# Reshaping a minibinder for an FkbM methyltransferase

The starting design is an 82-residue helical minibinder set against a mostly loop-covered surface of the methyltransferase FkbM domain-containing protein from Magnetovibrio sp. All structures here are computed, and each mutation's effect comes from how a prediction rates the interface, not from measurement.

Target: MSYFNFSKKINNNDVKIIFELGSRDLIDAIKLLKNYKNSKIYSFECNPDCLIECRKNLSKLPENLKNKLFLIEKAVSLTNDDITFYPFDLTKYNNMGASSLFKIDFSLRDKSDMDYNRPNPQKEIKVQGIRLDSFVDEQKIKNIDLLCIDLQGYELNALKSLGKYLHKVKYIITECSITSTYTNGAVFTELNEYLNKYNFKYITSNRFGDNFPDLKLTGYSEFDALFINETTTKT

Starting binder: MSPEARAQLRHLRRKIERRLRRAREEGADDKDMDLVRQAGGYDLVEFLLEQGASEEEIRAAFREVFGEHADRIYAKVKELMQ

Co-folded model of the target and the binder:
Amino acid sequence: MSYFNFSKKINNNDVKIIFELGSRDLIDAIKLLKNYKNSKIYSFECNPDCLIECRKNLSKLPENLKNKLFLIEKAVSLTNDDITFYPFDLTKYNNMGASSLFKIDFSLRDKSDMDYNRPNPQKEIKVQGIRLDSFVDEQKIKNIDLLCIDLQGYELNALKSLGKYLHKVKYIITECSITSTYTNGAVFTELNEYLNKYNFKYITSNRFGDNFPDLKLTGYSEFDALFINETTTKT
Amino acid sequence: MSPEARAQLRHLRRKIERRLRRAREEGADDKDMDLVRQAGGYDLVEFLLEQGASEEEIRAAFREVFGEHADRIYAKVKELMQ
């Protein structure tokens, strides 16, 4: 996944604090830091397999970049308690990017895209959860300028975990789905409706451009969308 | 391109074609059909670039999948990827 298709739509001078939700291996966070040179990045990851790669890539950074990139080894959640996480079992599958706080609902997927010969590829583990508004309070962060979300169906809940701080965010780049493969996972229309309440407007996406995705575009799964807060970015 | 990559490409082409047929069957008008083509085209370019394909090879793949729409859809996808 790449957040960089949207850089022409984002005022670089507006971006000092970045939250990345779903670090994976930190490579995208490192690219964000190089693109937004005056920023700090808080990057959240809870998958133990991903965290191995995150720590490896973080350790390779020169000190002047390393001190701007903060890896938060917790699951973004609606609670600060321990929660159940459903990573892929890498002894059976090599897809770290499909891990979620939700179980996969195979009845929601296009059957031609699913391997029904395999047992459920996800395992269950307990991880520490964190609400984003609790994190913002603890760190005494004034506002988040750019929020990048890739949580495999948990995107709406992550937005809800920001509480009062969501309306202060300037730019949101989020993975979206037309249809969901995760139990209780939010789809694009739900994300858009929620964000509109906080003055965010859909601007573009990496697959549909300025054309707003609607219900007639069935059968397509995942894309990245840019939302801009018209109140906090006013130009 | 490896035999595995060729198999992945055939799978991707069939997926795009199924999505186009389903969209038409669901009553998509010409504008909505172009959005489905554009979304599939993005996936096709992304995959072929990962395989080291040339621009000519990518355009040939677009002609196979999108026919008369190929040049228009390719131009839209390129614009999105900049």

Helix 2 of the binder supplies most of the contacts. Its L35 rests on target N211, Q38 hydrogen-bonds to the backbone of target R207 and F208, and A39 lies against target F208 and Y220. Further along, Y42 hydrogen-bonds to target N5, while D43 forms a salt bridge with target R207 and a hydrogen bond with target Y220. From helix 1, R19 reaches the backbone of target G219, and from helix 4, L80 meets target R207.

This is the first working design, and each mutant is built on and compared with the working design of the moment.

## D43A

What happens when D43 becomes alanine? The mutant scores below the working design. Alanine has no carboxylate to pair with target R207 or hydrogen-bond to target Y220, and the binder can no longer be placed reliably. Those polar links probably help locate helix 2, and D43 stays.

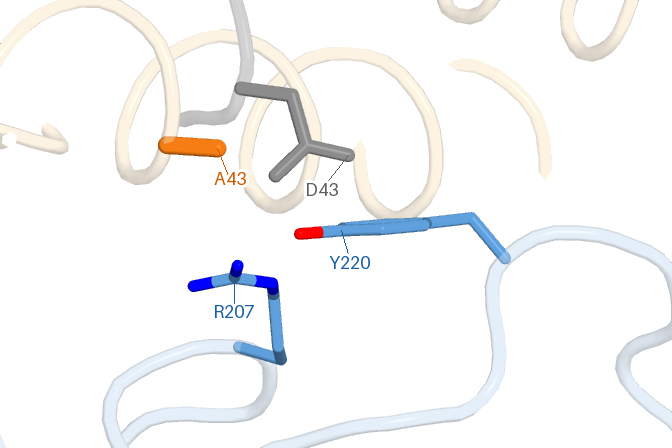
D43A beside target R207 and Y220, with the old side chain gray, the new one orange and target residues blue. These views use one predicted model apiece and draw its polar contacts as dashes; the text counts only contacts that most of the models share.

## L35S

How does serine fare in place of L35? The calculation favors it, and L35S joins the working design. Leucine leaned on target N211, whereas serine sits against target P213, and binder A39 gains contact with target R207. A small polar side chain may let helix 2 settle closer to this loop.

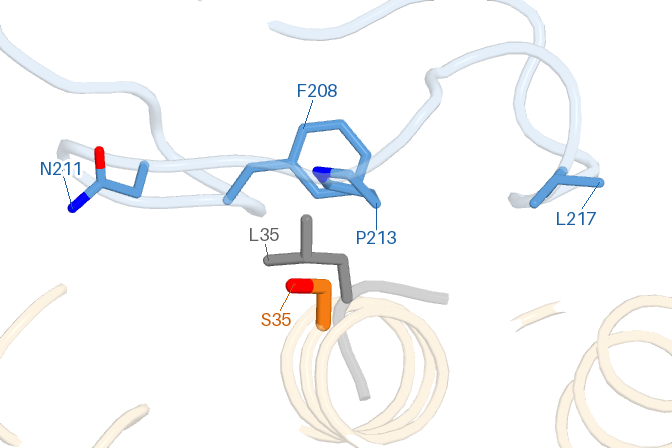
L35S with target F208, N211, P213 and L217.

## L80Y

What does tyrosine do at position 80, in helix 4? It is disfavored, so leucine remains. L80 only grazes the target around N5 and T204, while tyrosine hydrogen-bonds to T204 and lies against G209. That looks like a gain, and the contacts do not explain the result.

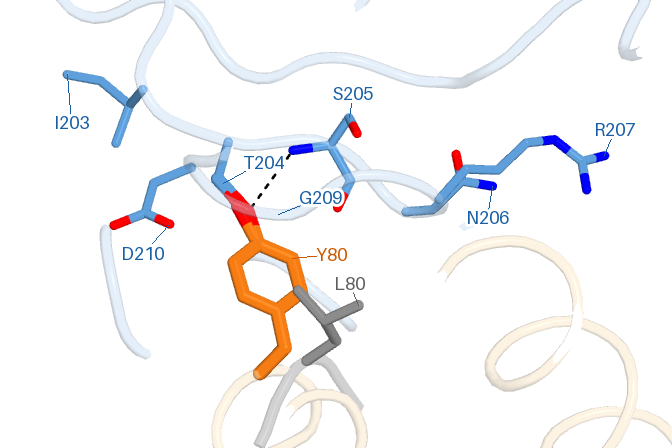
L80Y with target I203 through R207, G209 and D210.

## Q38I

Can isoleucine stand in for Q38? This mutant scores far below the working design and is dropped. Glutamine's amide hydrogen-bonds to the backbone of target R207 and F208. Isoleucine has no polar group to do this, which may be why the model finds no dependable placement for the binder.

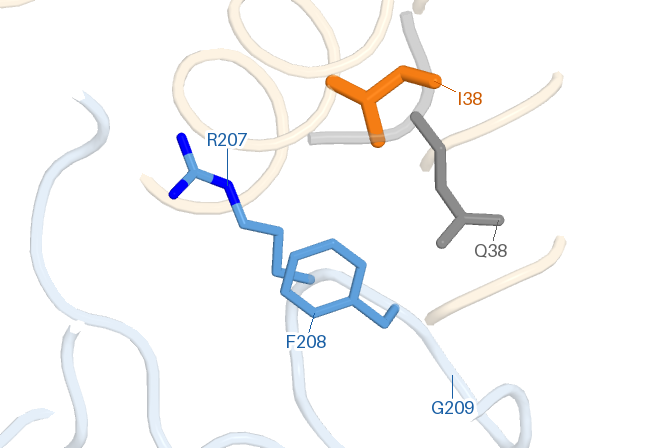
Q38I with target R207, F208 and G209.

## R13I/Y42W/L80Y

What comes of combining R13I, Y42W and L80Y? The calculation strongly disfavors the set, and none is kept. Beforehand, binder R13 in helix 1 has no consistent target contact, Y42 meets target N5 and N206, and L80 is a marginal contact. Afterward, the binder's position is too uncertain to read, and the drop cannot be assigned to one mutation.

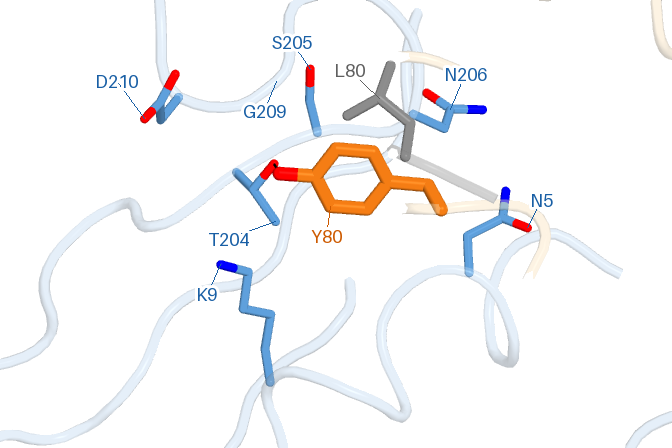
L80Y with target N5, K9, T204, S205, N206, G209 and D210.

## E26K/Q51E

And the pair E26K/Q51E? It scores above the working design, and both mutations carry forward. In helix 1, E26 merely brushed target K216 and L217, but lysine settles against L217, plausibly using its long hydrocarbon stem. Position 51, in helix 2, makes no lasting contact either way. The new packing is a candidate explanation, though neither mutation is tested alone.

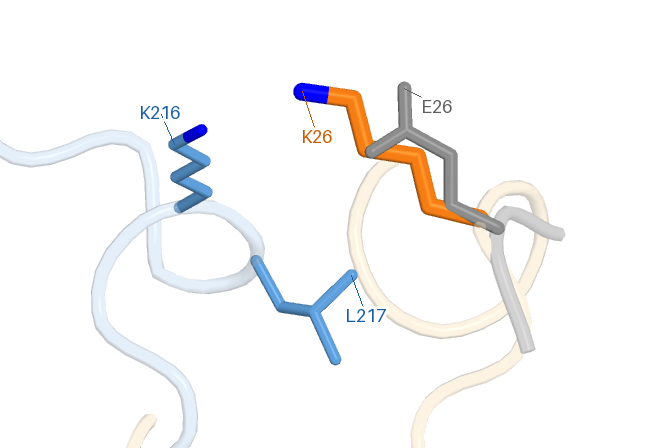
E26K with target K216 and L217.

## L80Y with K26 and E51 present

How does L80Y fare in this background? It is again disfavored and left out. Tyrosine replaces leucine's glancing contacts with firmer ones to target N5, F6, S205 and N206. Binder A39 and Y42 gain interactions with target R207, but Q38 loses its hydrogen bond to that residue's backbone and Y42 lets go of target N5. The larger ring may cost more along helix 2 than it brings.

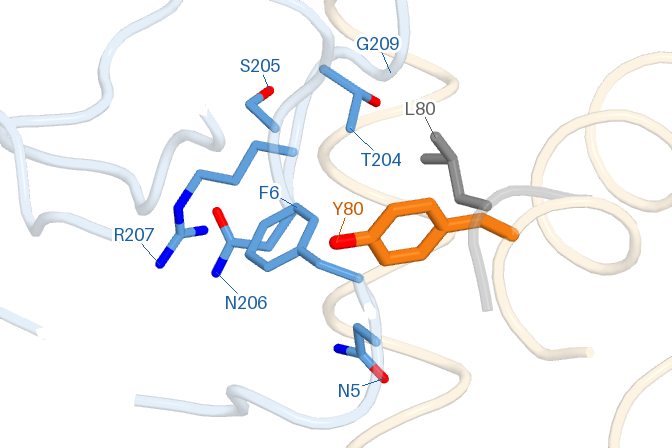
L80Y with target N5, F6, T204 through R207, and G209.

## R19Y/A39V

What follows from R19Y together with A39V? The pair scores far below the working design and is discarded. R19 had hydrogen-bonded to target Y220 and the backbone of G219, while A39 nestled among target R207, F208 and Y220. No trustworthy arrangement emerges for the mutant. Losing arginine's hydrogen bonds could be responsible, as could crowding by the branched valine.

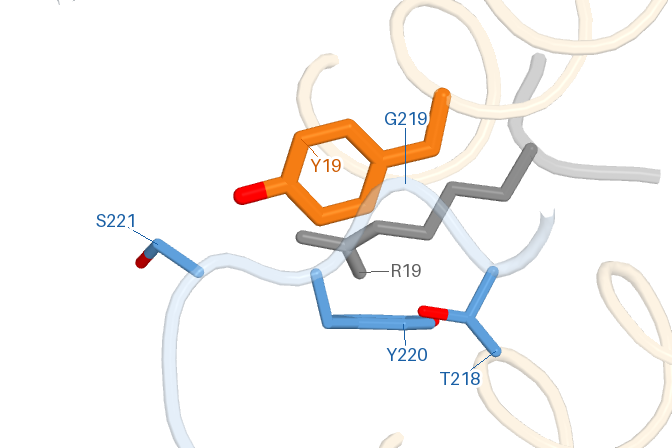
R19Y with target T218, G219, Y220 and S221.

## Q38W

Does tryptophan suit position 38? It is disfavored, though less heavily than isoleucine, and Q38 stays. The ring lies against target F208 and N211 but does not reproduce glutamine's hydrogen bonds to the target backbone. Aromatic packing seems to offer partial compensation.

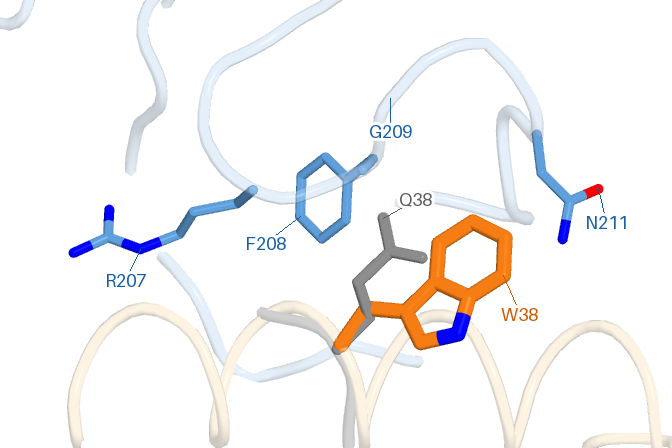
Q38W with target R207, F208, G209 and N211.

## D43E

What if D43 is lengthened to glutamate? The mutant scores below the working design, so aspartate is retained. Glutamate still hydrogen-bonds to target Y220 and touches R207, and binder L80 picks up target G209, but the salt bridge disappears. Taken with D43A, this suggests the site needs a negative charge at just the right reach.

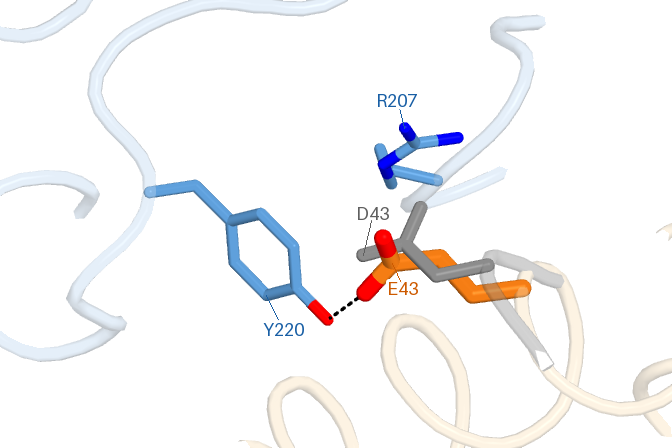
D43E with target R207 and Y220.

## Q38A

Where does trimming Q38 to alanine lead? It is strongly disfavored and not adopted. The hydrogen bonds to the target backbone give way to a faint contact with target R207. Alanine, isoleucine and tryptophan all lack glutamine's amide, which points to that group mattering in this arrangement.

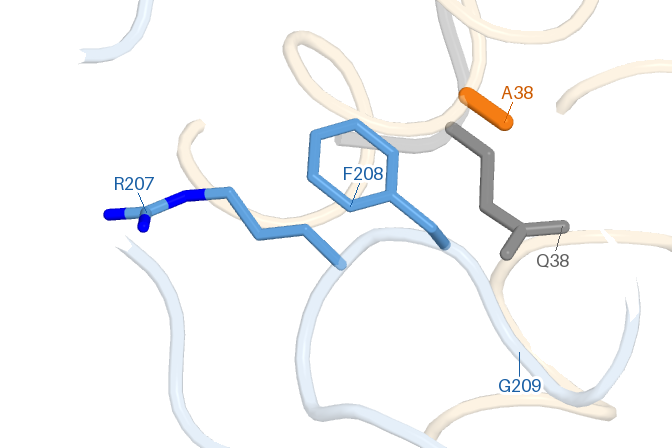
Q38A with target R207, F208 and G209.

## D32E

How does D32E, early in helix 2, compare? It scores about level with the working design, which stays as it is. Aspartate rests on target P213, while glutamate only skims P213, D214 and L217. This spot appears to tolerate either length of acidic side chain.

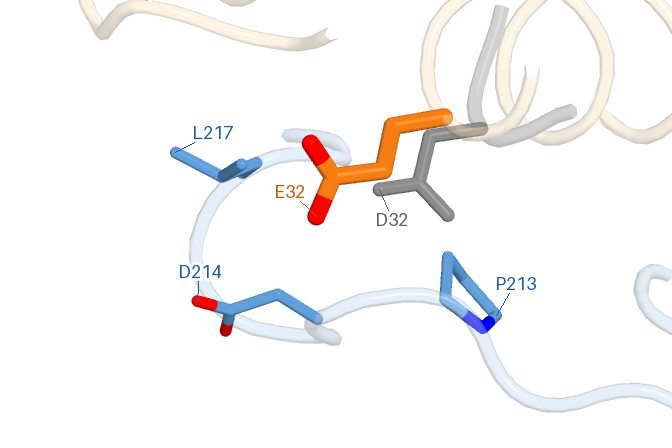
D32E with target P213, D214 and L217.

## R19N/A28E/A39V

What about R19N, A28E and A39V at once? They score far below the working design and are set aside. The mutations shorten the side chain reaching target G219 and Y220, add charge to a binder loop near target L217, and enlarge the residue beside target F208. The predicted docking becomes unreliable. Like R19Y/A39V, this mutant both removes R19 and introduces V39, so their effects cannot be separated.

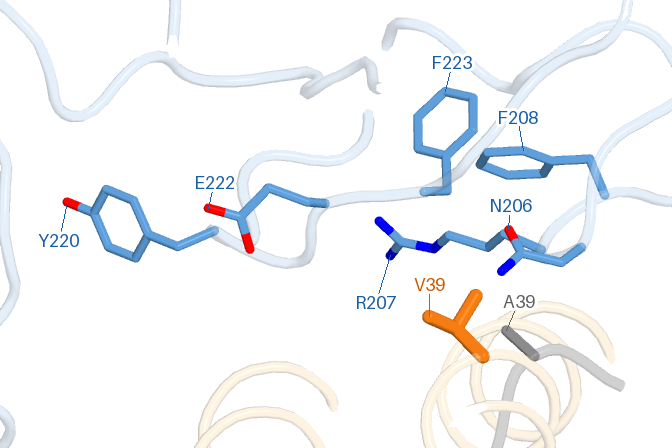
A39V with target N206, R207, F208, Y220, E222 and F223.

## V36I

What does V36I change? Isoleucine is favored by the calculation and enters the working design. Both side chains sit against T218, in a target helix, and binder D32 now gains a hydrogen bond to the backbone of target D214. The extra carbon may fill the space better and subtly adjust the start of helix 2.

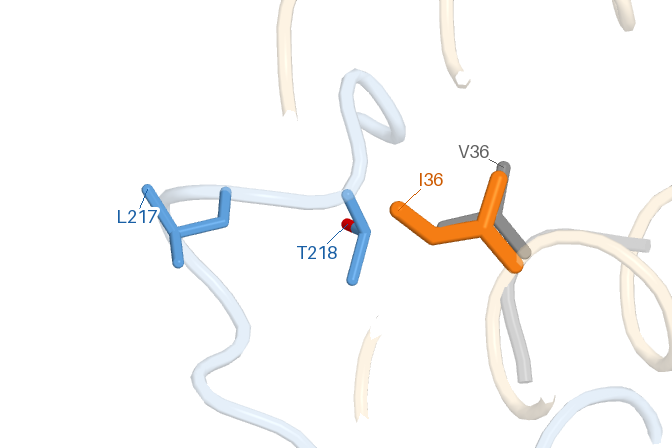
V36I with target L217 and T218.

## K26L/Y42W/L80Y

How do K26L, Y42W and L80Y perform together? They score above the working design, and all three are adopted. Leucine keeps lysine's contact with target L217. Where Y42 met target N5 and N206, tryptophan lies against Y3, F4 and R207. Where L80 touched target R207, tyrosine reaches F4, K8, K9 and T204, hydrogen-bonds to D210 and pairs backbones with N5.

Elsewhere, binder S35 and A39 gain hydrogen bonds to the backbone of target N211 and R207, respectively, and E46 meets target Y3. In exchange, Q38 loses its hydrogen bond to target R207, A39 its bond to target Y220, and R19 its packing against target G219.

The two larger rings may cooperate in engaging the target's N-terminus, but no single mutation can take the credit. Both also appeared in the strongly disfavored mutant containing R13I, so either that mutation or the other differences in background probably matter.

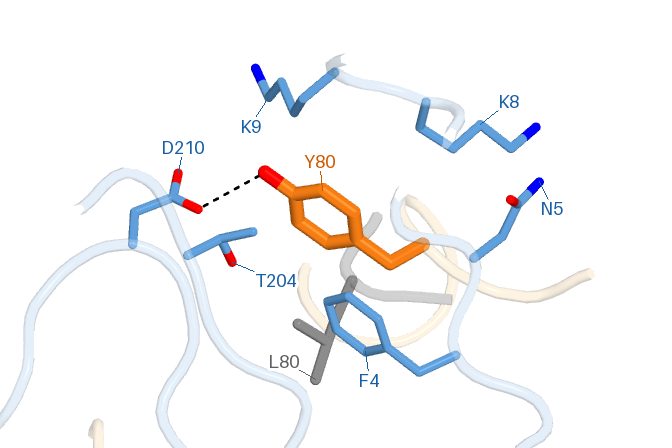
L80Y with target F4, N5, K8, K9, T204 and D210, the old binder overlaid on the new pose.

## The resulting design

That mutant is the best overall. It differs from the start by E26L/L35S/V36I/Y42W/Q51E/L80Y and scores far above it, with a confidently predicted interface.

Final binder: MSPEARAQLRHLRRKIERRLRRARELGADDKDMDSIRQAGGWDLVEFLLEEGASEEEIRAAFREVFGEHADRIYAKVKEYMQ

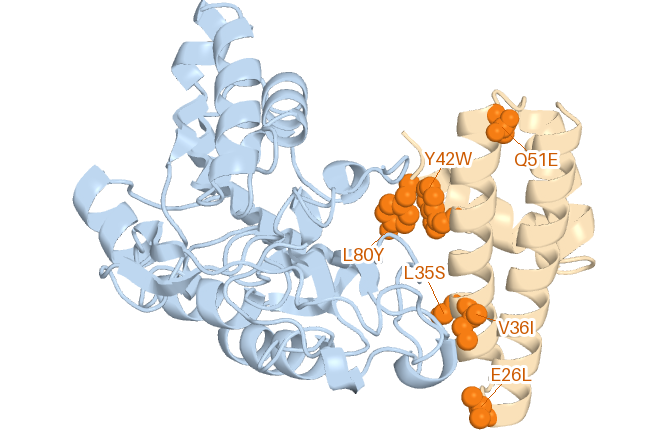
The whole final complex, with the target pale blue, the binder pale orange and side chains that differ from the start as orange spheres.

## What this target wants

The predictions favor a helix laid along the target's loops from R207 to Y220. On the binder, they prefer aspartate at 43 for target R207 and Y220, small polar serine at 35 near N211 and P213, and isoleucine at 36 against T218. Glutamine is preferred at 38, although in the final model it mainly packs against target F208. Binder R19 and A39 are worth keeping beside target Y220, though they were only tested in combination.

Toward the edges, the favored designs offer target L217 a hydrocarbon surface from position 26. Binder W42 and Y80, favored together alongside L26, engage the target's N-terminal residues, as do E50 and Q82, while E79 forms a salt bridge with target K9.

The calculations argue against hydrophobic replacements at 38, shortening or lengthening D43, replacing R19 while enlarging A39, and introducing Y80 alone, even when it appears to add contacts.